Scientist: The binder covers a surface of helices, strands and loops, where charged side chains mix with hydrophobic ones. That surface belongs to a putative transcriptional regulator from Bacteroides, and the binder is a helical miniprotein of 74 residues.

The target's sequence is: MLTTTVHRHWYAVYVRHNTEFRVESWLREQGIEIYLPVQDVYREHAGKRIKVTKPVISGMLFVCLSRPELTIVEHAPNVHHFFSKRGTNAPLIIPDQQMADFRFMVDLSDTSILMVNEPIAPGTMVTVAKGSMQGIRGEMVKYESKYYIAVRLQELGCALVSVPVSYVRRG

The starting binder is: MTEREELIAEMRKYIRLAEEVSERYGIDGGDYLSQIRILLERAERRRSRQFDSLADTFRRVKAFFARRVEEELQ

Modelled complex:
Amino acid sequence: MLTTTVHRHWYAVYVRHNTEFRVESWLREQGIEIYLPVQDVYREHAGKRIKVTKPVISGMLFVCLSRPELTIVEHAPNVHHFFSKRGTNAPLIIPDQQMADFRFMVDLSDTSILMVNEPIAPGTMVTVAKGSMQGIRGEMVKYESKYYIAVRLQELGCALVSVPVSYVRRG
Amino acid sequence: MTEREELIAEMRKYIRLAEEVSERYGIDGGDYLSQIRILLERAERRRSRQFDSLADTFRRVKAFFARRVEEELQ
């Protein structure tokens, strides 16, 4: 007896500004596998510094979908559309390894992640081997005269984080 | 018990285990333990259902620590 394996892919979805957490909740209730990248930032509130969790990319979240599930997401409240592959109307597929490296960067970074949608020349693959951000993996790149570790997300762009160069190793 | 509560319990249990292993064998796991404690704080504080992301990251940090232990004991 043969079992059918459903192929699932990661996609990026534009959502209405300031609805990211609401859309996340709605999609999870539908059984959709979703990733909303967030980081903690500090705000002043009534004279206190408080931690606030906010989206890394305003108006965007990621979903891991089979083909039938694309329709569910397309019709979800507050969802605009999928990010398209360059030159097409087809949704851009993000490789699993890129998503995994991005998640680790977001979860392990203790500094703000810079999202860049302009071209960045390829760099050598490195891993943070020392310090509070060890385990982050990406390309060592130069952007605006500074060195960063970059995770590529296909045509969507690059996520950059600053780490001391002495903390990284090739590979 | 919810998936979030299970993850939190697993993180707490693993921190205790990692502390015991590090002390017993003289292994410096300080950076990995700090990372796990940060993930635990996030799991306890955040109300969003992002435990799948934290669970994957926790698994990765555990693998790094386990590899470090293997290297130190060889």

Colleague: Every structure and every shift in binding here comes from computation, not experiment. Each round mutates the template, meaning the best binder so far, and is compared with it.

Scientist: What comes of threonine in place of Asp31 and lysine in place of Arg46, both in helix 2?

Colleague: The design ranks lower. Asp31 hydrogen-bonds to the backbone of target Gly131, whereas threonine only rests against target Gln134. Lysine keeps Arg46's charge but loses its salt bridge to target Asp40. Either loss could be responsible.

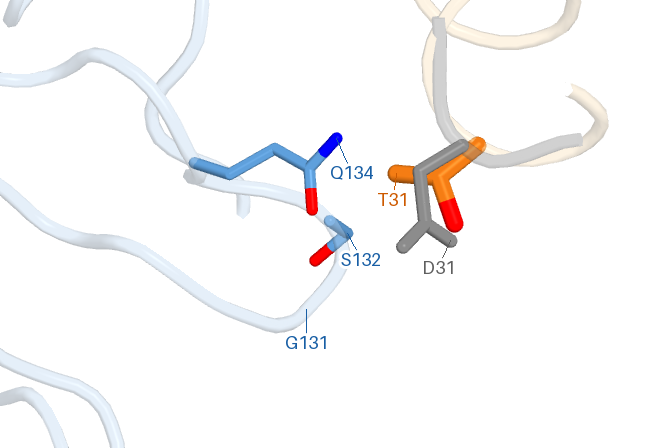
Threonine in place of Asp31 near target Gly131 and Gln134, with the old side chain gray, the new one orange and target residues blue. Each close-up shows one of several predicted models, with close polar atoms joined by dashes; the text counts only contacts that most of the models share.

Scientist: And tyrosine in place of Phe64, in helix 3?

Colleague: It ranks about level, so the template stays. The ring trades contact with target Gly135 for target Phe104, with no apparent gain from the added hydroxyl.

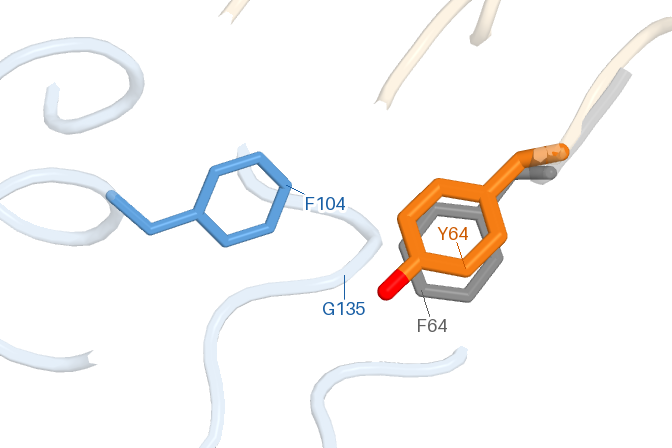
Tyrosine in place of Phe64, with target Phe104 and Gly135.

Scientist: What about asparagine in place of Gln50, in the loop between helices 2 and 3?

Colleague: That ranks higher and becomes the template. Glutamine lies against target Val38, while the shorter asparagine meets target Tyr35 and hydrogen-bonds to the backbone of target Leu36, which may seat the loop better. Binder Arg49 also shifts from target Arg28 to target Phe21 and Glu24, and binder Asp52 loses its salt bridge to that arginine.

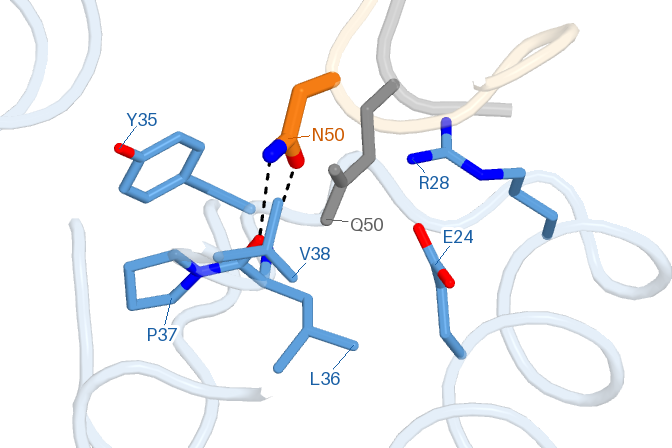
Asparagine in place of Gln50, with target Tyr35, Leu36 and Val38.

Scientist: Glutamate in place of Arg49 in the loop, with tyrosine in place of Thr57 in helix 3?

Colleague: Binding is far less likely, by the model, and no reliable placement emerges. In the template, Arg49 forms a salt bridge with target Glu24, and Thr57 nestles among target Phe104, Asp107 and Leu108, hydrogen-bonding to the aspartate. Charge repulsion and crowding by the ring are both plausible causes.

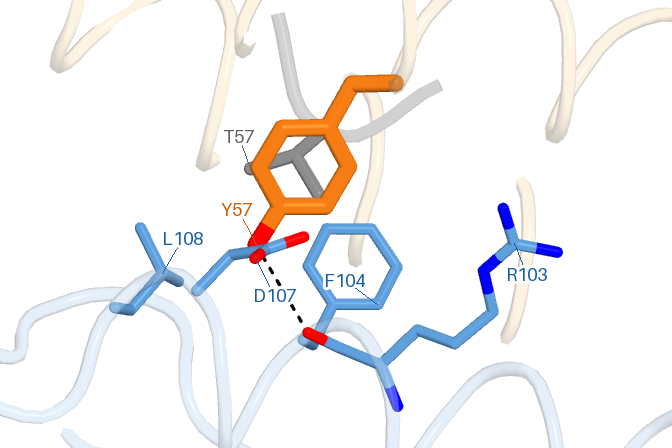
Tyrosine in place of Thr57, with target Phe104, Asp107 and Leu108.

Scientist: How about aspartate in place of Glu41 in helix 2, and glutamate in place of Ser53 in helix 3?

Colleague: The pair ranks far lower. The shorter aspartate loses Glu41's salt bridge to target Lys51. Glutamate still touches target Tyr35 and Arg103 but lacks serine's hydrogen bond to target Asp107, an acid it may also repel.

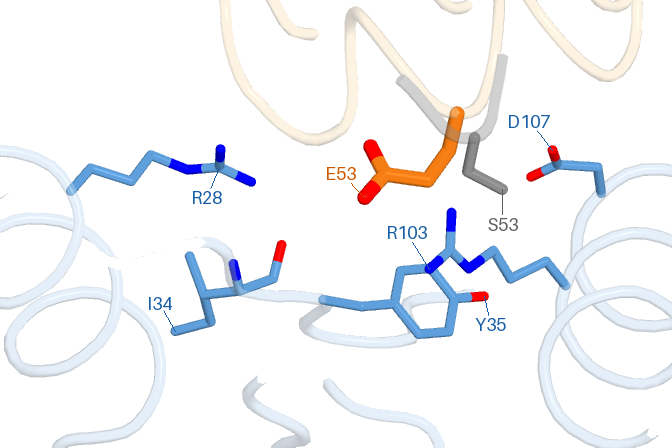
Glutamate in place of Ser53, with target Tyr35, Arg103 and Asp107.

Scientist: Glutamate in place of Asn50, with valine in place of Asp52 early in helix 3?

Colleague: This ranks lower. Glutamate gives up the hydrogen bond to target Leu36 and sits near the like-charged target Glu24. Valine removes a similar charge conflict with target Glu33 but finds no lasting partner, so any relief seems insufficient.

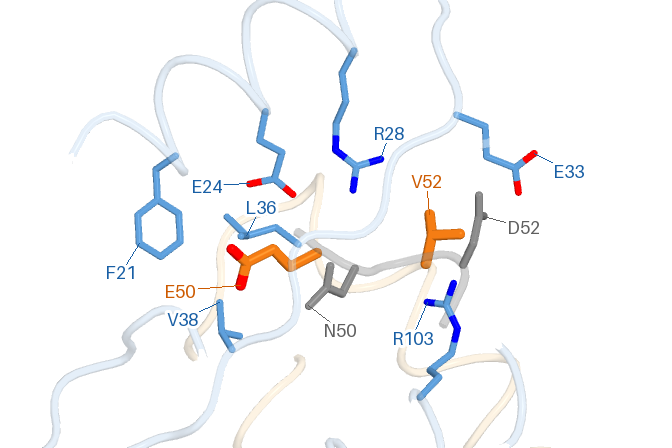
Glutamate in place of Asn50 and valine in place of Asp52, with target Glu24, Glu33 and Leu36.

Scientist: What happens with methionine in place of Asp31 and glutamate in place of Arg46?

Colleague: By the model, the design is much less likely to bind. Methionine lies along target Gly131, Ser132 and Gln134 without aspartate's hydrogen bond. Glutamate forfeits Arg46's contact with target Val38 and its salt bridge to target Asp40. These positions change together, as in the first round, so their effects remain entangled.

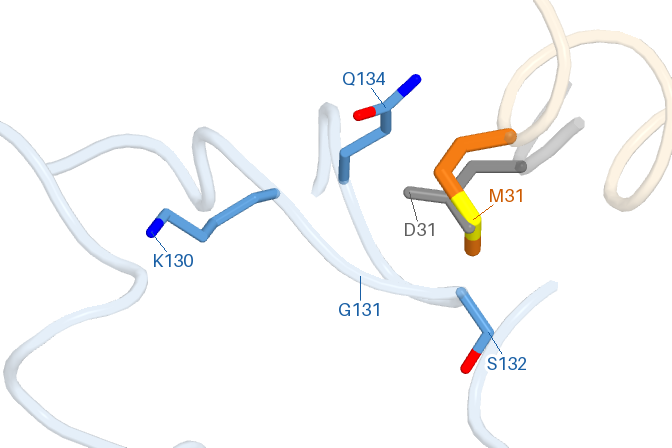
Methionine in place of Asp31, with target Gly131, Ser132 and Gln134.

Scientist: And valine in place of Glu41, with glutamine in place of Asn50?

Colleague: That ranks far lower. Valine cannot pair with target Lys51, and glutamine touches target Phe21 instead of bonding to target Leu36. The salt bridges from binder Arg46 and Arg49 vanish too, suggesting a disturbance that spreads beyond the mutations.

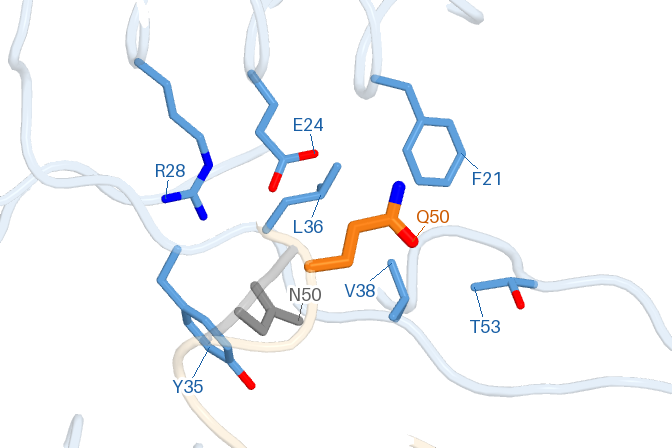
Glutamine in place of Asn50, with target Phe21, Tyr35 and Leu36.

Scientist: Asparagine in place of Arg45 in helix 2, and arginine in place of Ser53?

Colleague: The model makes binding far less likely and cannot settle on a complex. Asparagine lacks the charge and reach with which Arg45 engages target Asp40 and Thr53. Arginine may be too bulky for serine's spot beside target Asp107, despite their opposite charges.

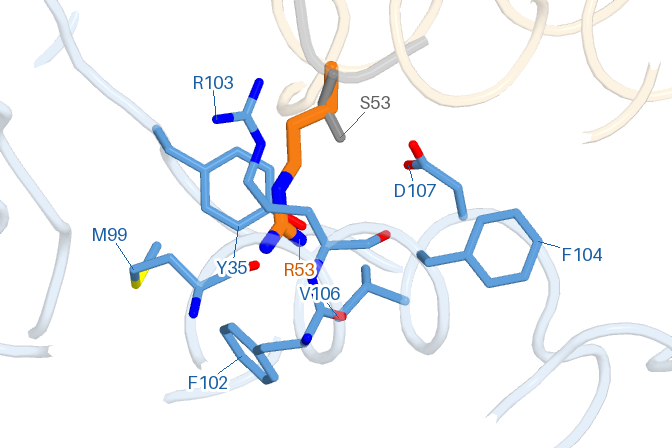
Arginine in place of Ser53, overlaid on the template's pose, with target Tyr35, Arg103 and Asp107.

Scientist: What does tyrosine in place of Leu54 do in helix 3?

Colleague: It ranks higher and is carried forward. Leucine only grazes target Asp107, whereas the larger ring lies against it, and binder Leu39 gains contact with target Leu108. The binder probably fits this target helix more snugly.

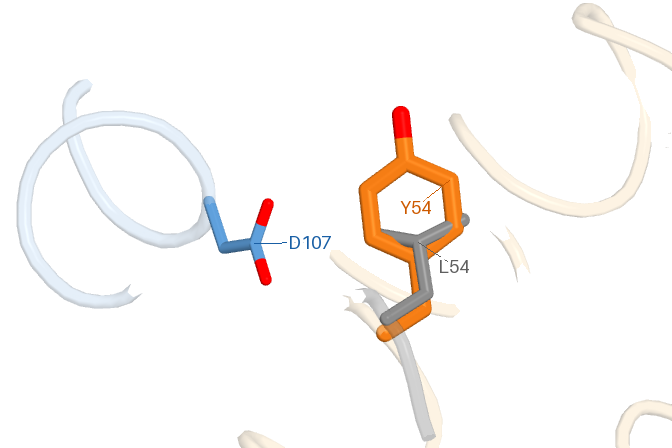
Tyrosine in place of Leu54, with target Asp107.

Scientist: And leucine in place of Arg60, farther along that binder helix?

Colleague: This mutation alone ranks far lower, leaving the binder's position uncertain. Arg60 rests on target Phe104, and a hydrophobic replacement is apparently not enough. Arginine's length or its positive charge, which can attract an aromatic ring, may matter.

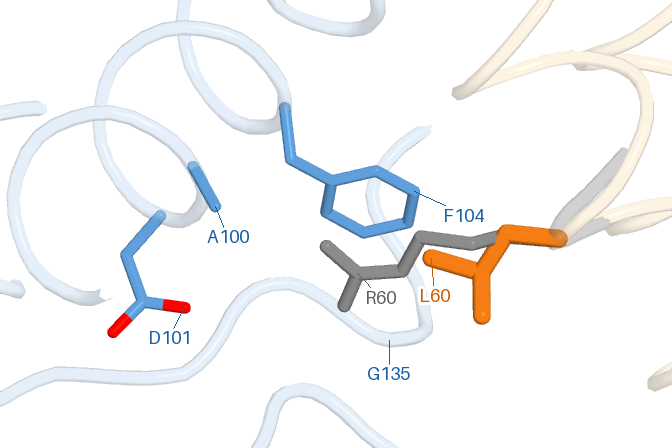
Leucine in place of Arg60, overlaid on the template's pose, with target Asp101 and Phe104.

Scientist: Glutamine in place of Arg45, together with tyrosine in place of Ser53?

Colleague: They rank far lower, with no dependable complex to inspect. Glutamine cannot keep the salt bridge to target Asp40, and tyrosine may crowd the site where serine now hydrogen-bonds to target Arg103 and Asp107. Neither can be singled out.

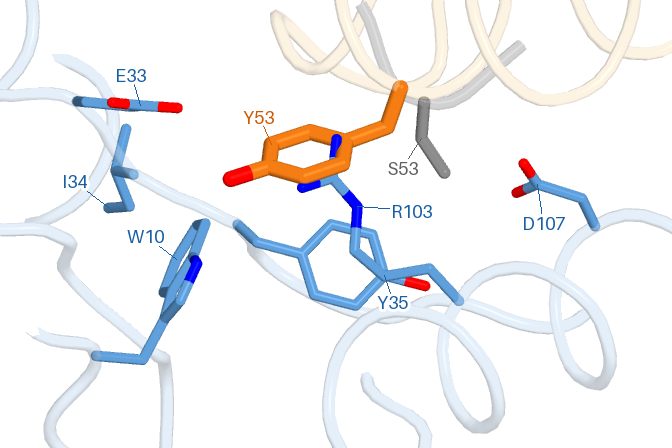
Tyrosine in place of Ser53, overlaid on the template's pose, with target Tyr35, Arg103 and Asp107.

Scientist: What about aspartate in place of Ser53, by itself?

Colleague: It is far less likely to bind, by the model. Aspartate gains a salt bridge to target Arg103 but loses the hydrogen bond to target Asp107, and binder Leu39 comes away from target Asp107 and Leu108. A need for a small, neutral hydrogen-bond donor would fit every replacement tried here.

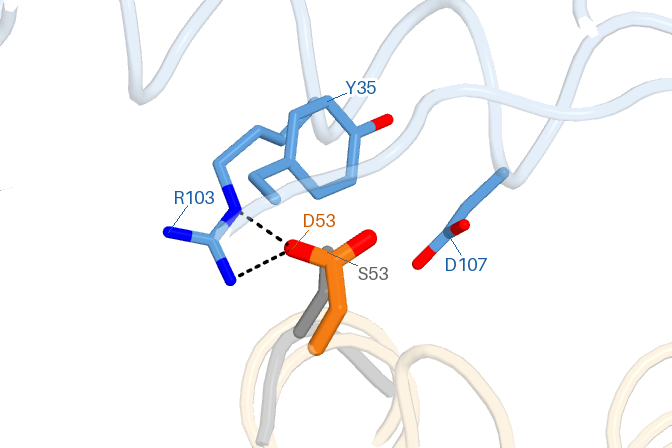
Aspartate in place of Ser53, with target Tyr35, Arg103 and Asp107.

Scientist: And glutamate in place of Arg42, in helix 2?

Colleague: The design ranks far lower and has no trustworthy docking. Arg42 hydrogen-bonds to the backbone of target Val106, Asp107 and Ser109, at the end of a helix. Carbonyl oxygens exposed there would suit a positive donor and probably repel glutamate.

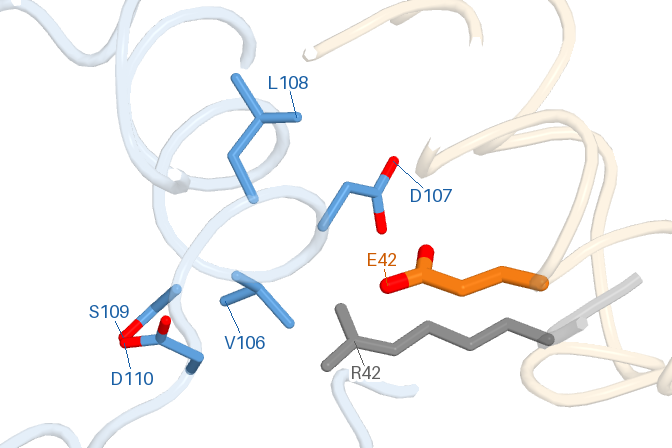
Glutamate in place of Arg42, overlaid on the template's pose, with target Val106, Asp107 and Ser109.

Scientist: How do glutamate in place of Asp52 and serine in place of Thr57 fare?

Colleague: Binding becomes more likely, by the model, and both enter the template. Asp52 only brushes target Arg103, while the longer glutamate forms a salt bridge with target Arg28. Serine gives up threonine's contact with target Leu108 but keeps target Phe104 and the hydrogen bond to target Asp107. Binder Val61 also reaches that phenylalanine. Either mutation, or both, could account for the gain.

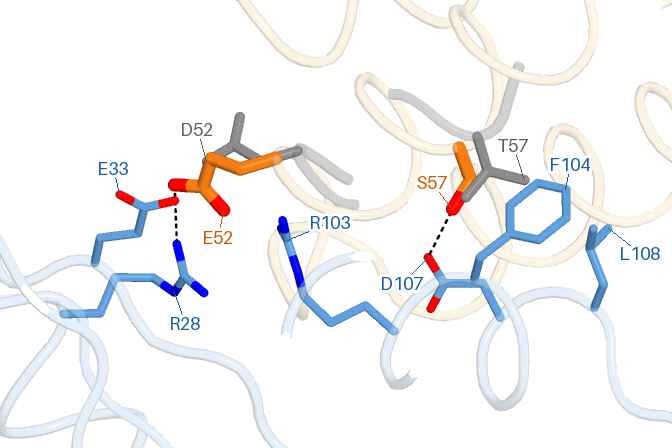
Serine in place of Thr57 and glutamate in place of Asp52, with target Arg28, Phe104 and Asp107.

Scientist: Glutamate in place of Tyr14 in helix 1, with methionine in place of Phe64?

Colleague: This ranks higher, and both are kept. Flexible methionine lies against target Gln134 and Gly135, where phenylalanine touches target Phe104 and Gly135. Binder Gln35 gains a hydrogen bond to target Gln134 as binder Tyr32 leaves it. Neither residue at binder position 14 holds on to the target, so contacts cannot explain any contribution from there.

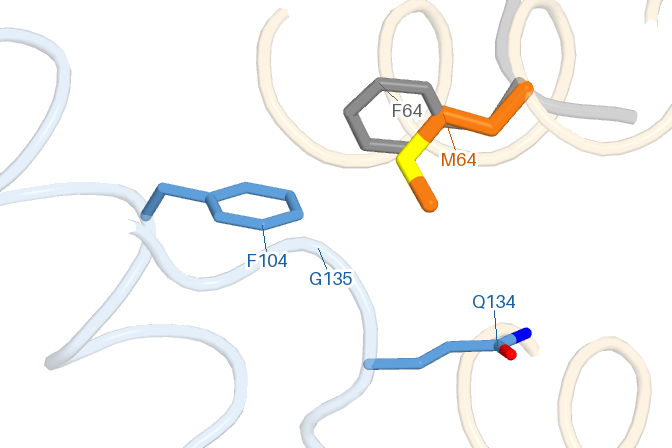
Methionine in place of Phe64, with target Phe104, Gln134 and Gly135.

Scientist: Which design is best overall?

Colleague: That last one, which ranks far higher than the start and has a confidently predicted interface. It carries Glu14, Asn50, Glu52, Tyr54, Ser57 and Met64.

Its sequence is: MTEREELIAEMRKEIRLAEEVSERYGIDGGDYLSQIRILLERAERRRSRNFESYADSFRRVKAMFARRVEEELQ

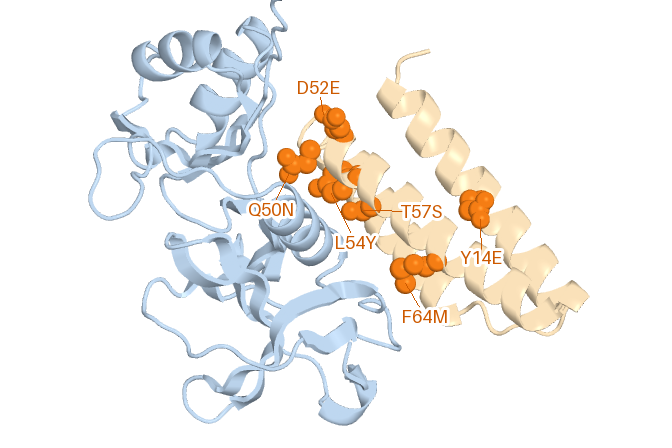
The whole final complex, with the target pale blue, the binder pale orange and side chains that differ from the start as orange spheres.

Scientist: So what does this target want from a binder?

Colleague: The predictions favor a close fit around the target helix bearing Phe104, Asp107 and Leu108. On the binder, that means arginine at 42 to bond with the backbone, small hydroxyl side chains at 53 and 57 to bond with the aspartate, tyrosine at 54 beside them, and arginine at 60 against the phenylalanine. In the binder's loop, they favor asparagine at 50, bonded to the backbone of target Leu36.

Support for the rest comes from paired mutations and is less certain. It points to binder arginines at 45 and 46 facing target Asp40, binder Arg49 facing target Glu24, and binder Glu41 facing target Lys51. It also points to binder Asp31 and Met64 along the target stretch from Gly131 to Gly135. The salt bridge from binder Glu52 is absent in the final complex, so it looks less central.

The predictions argue against acids in place of the interface arginines, leucine at binder position 60, longer side chains at 50, and anything bulky or charged at 53, even when it brings a new salt bridge.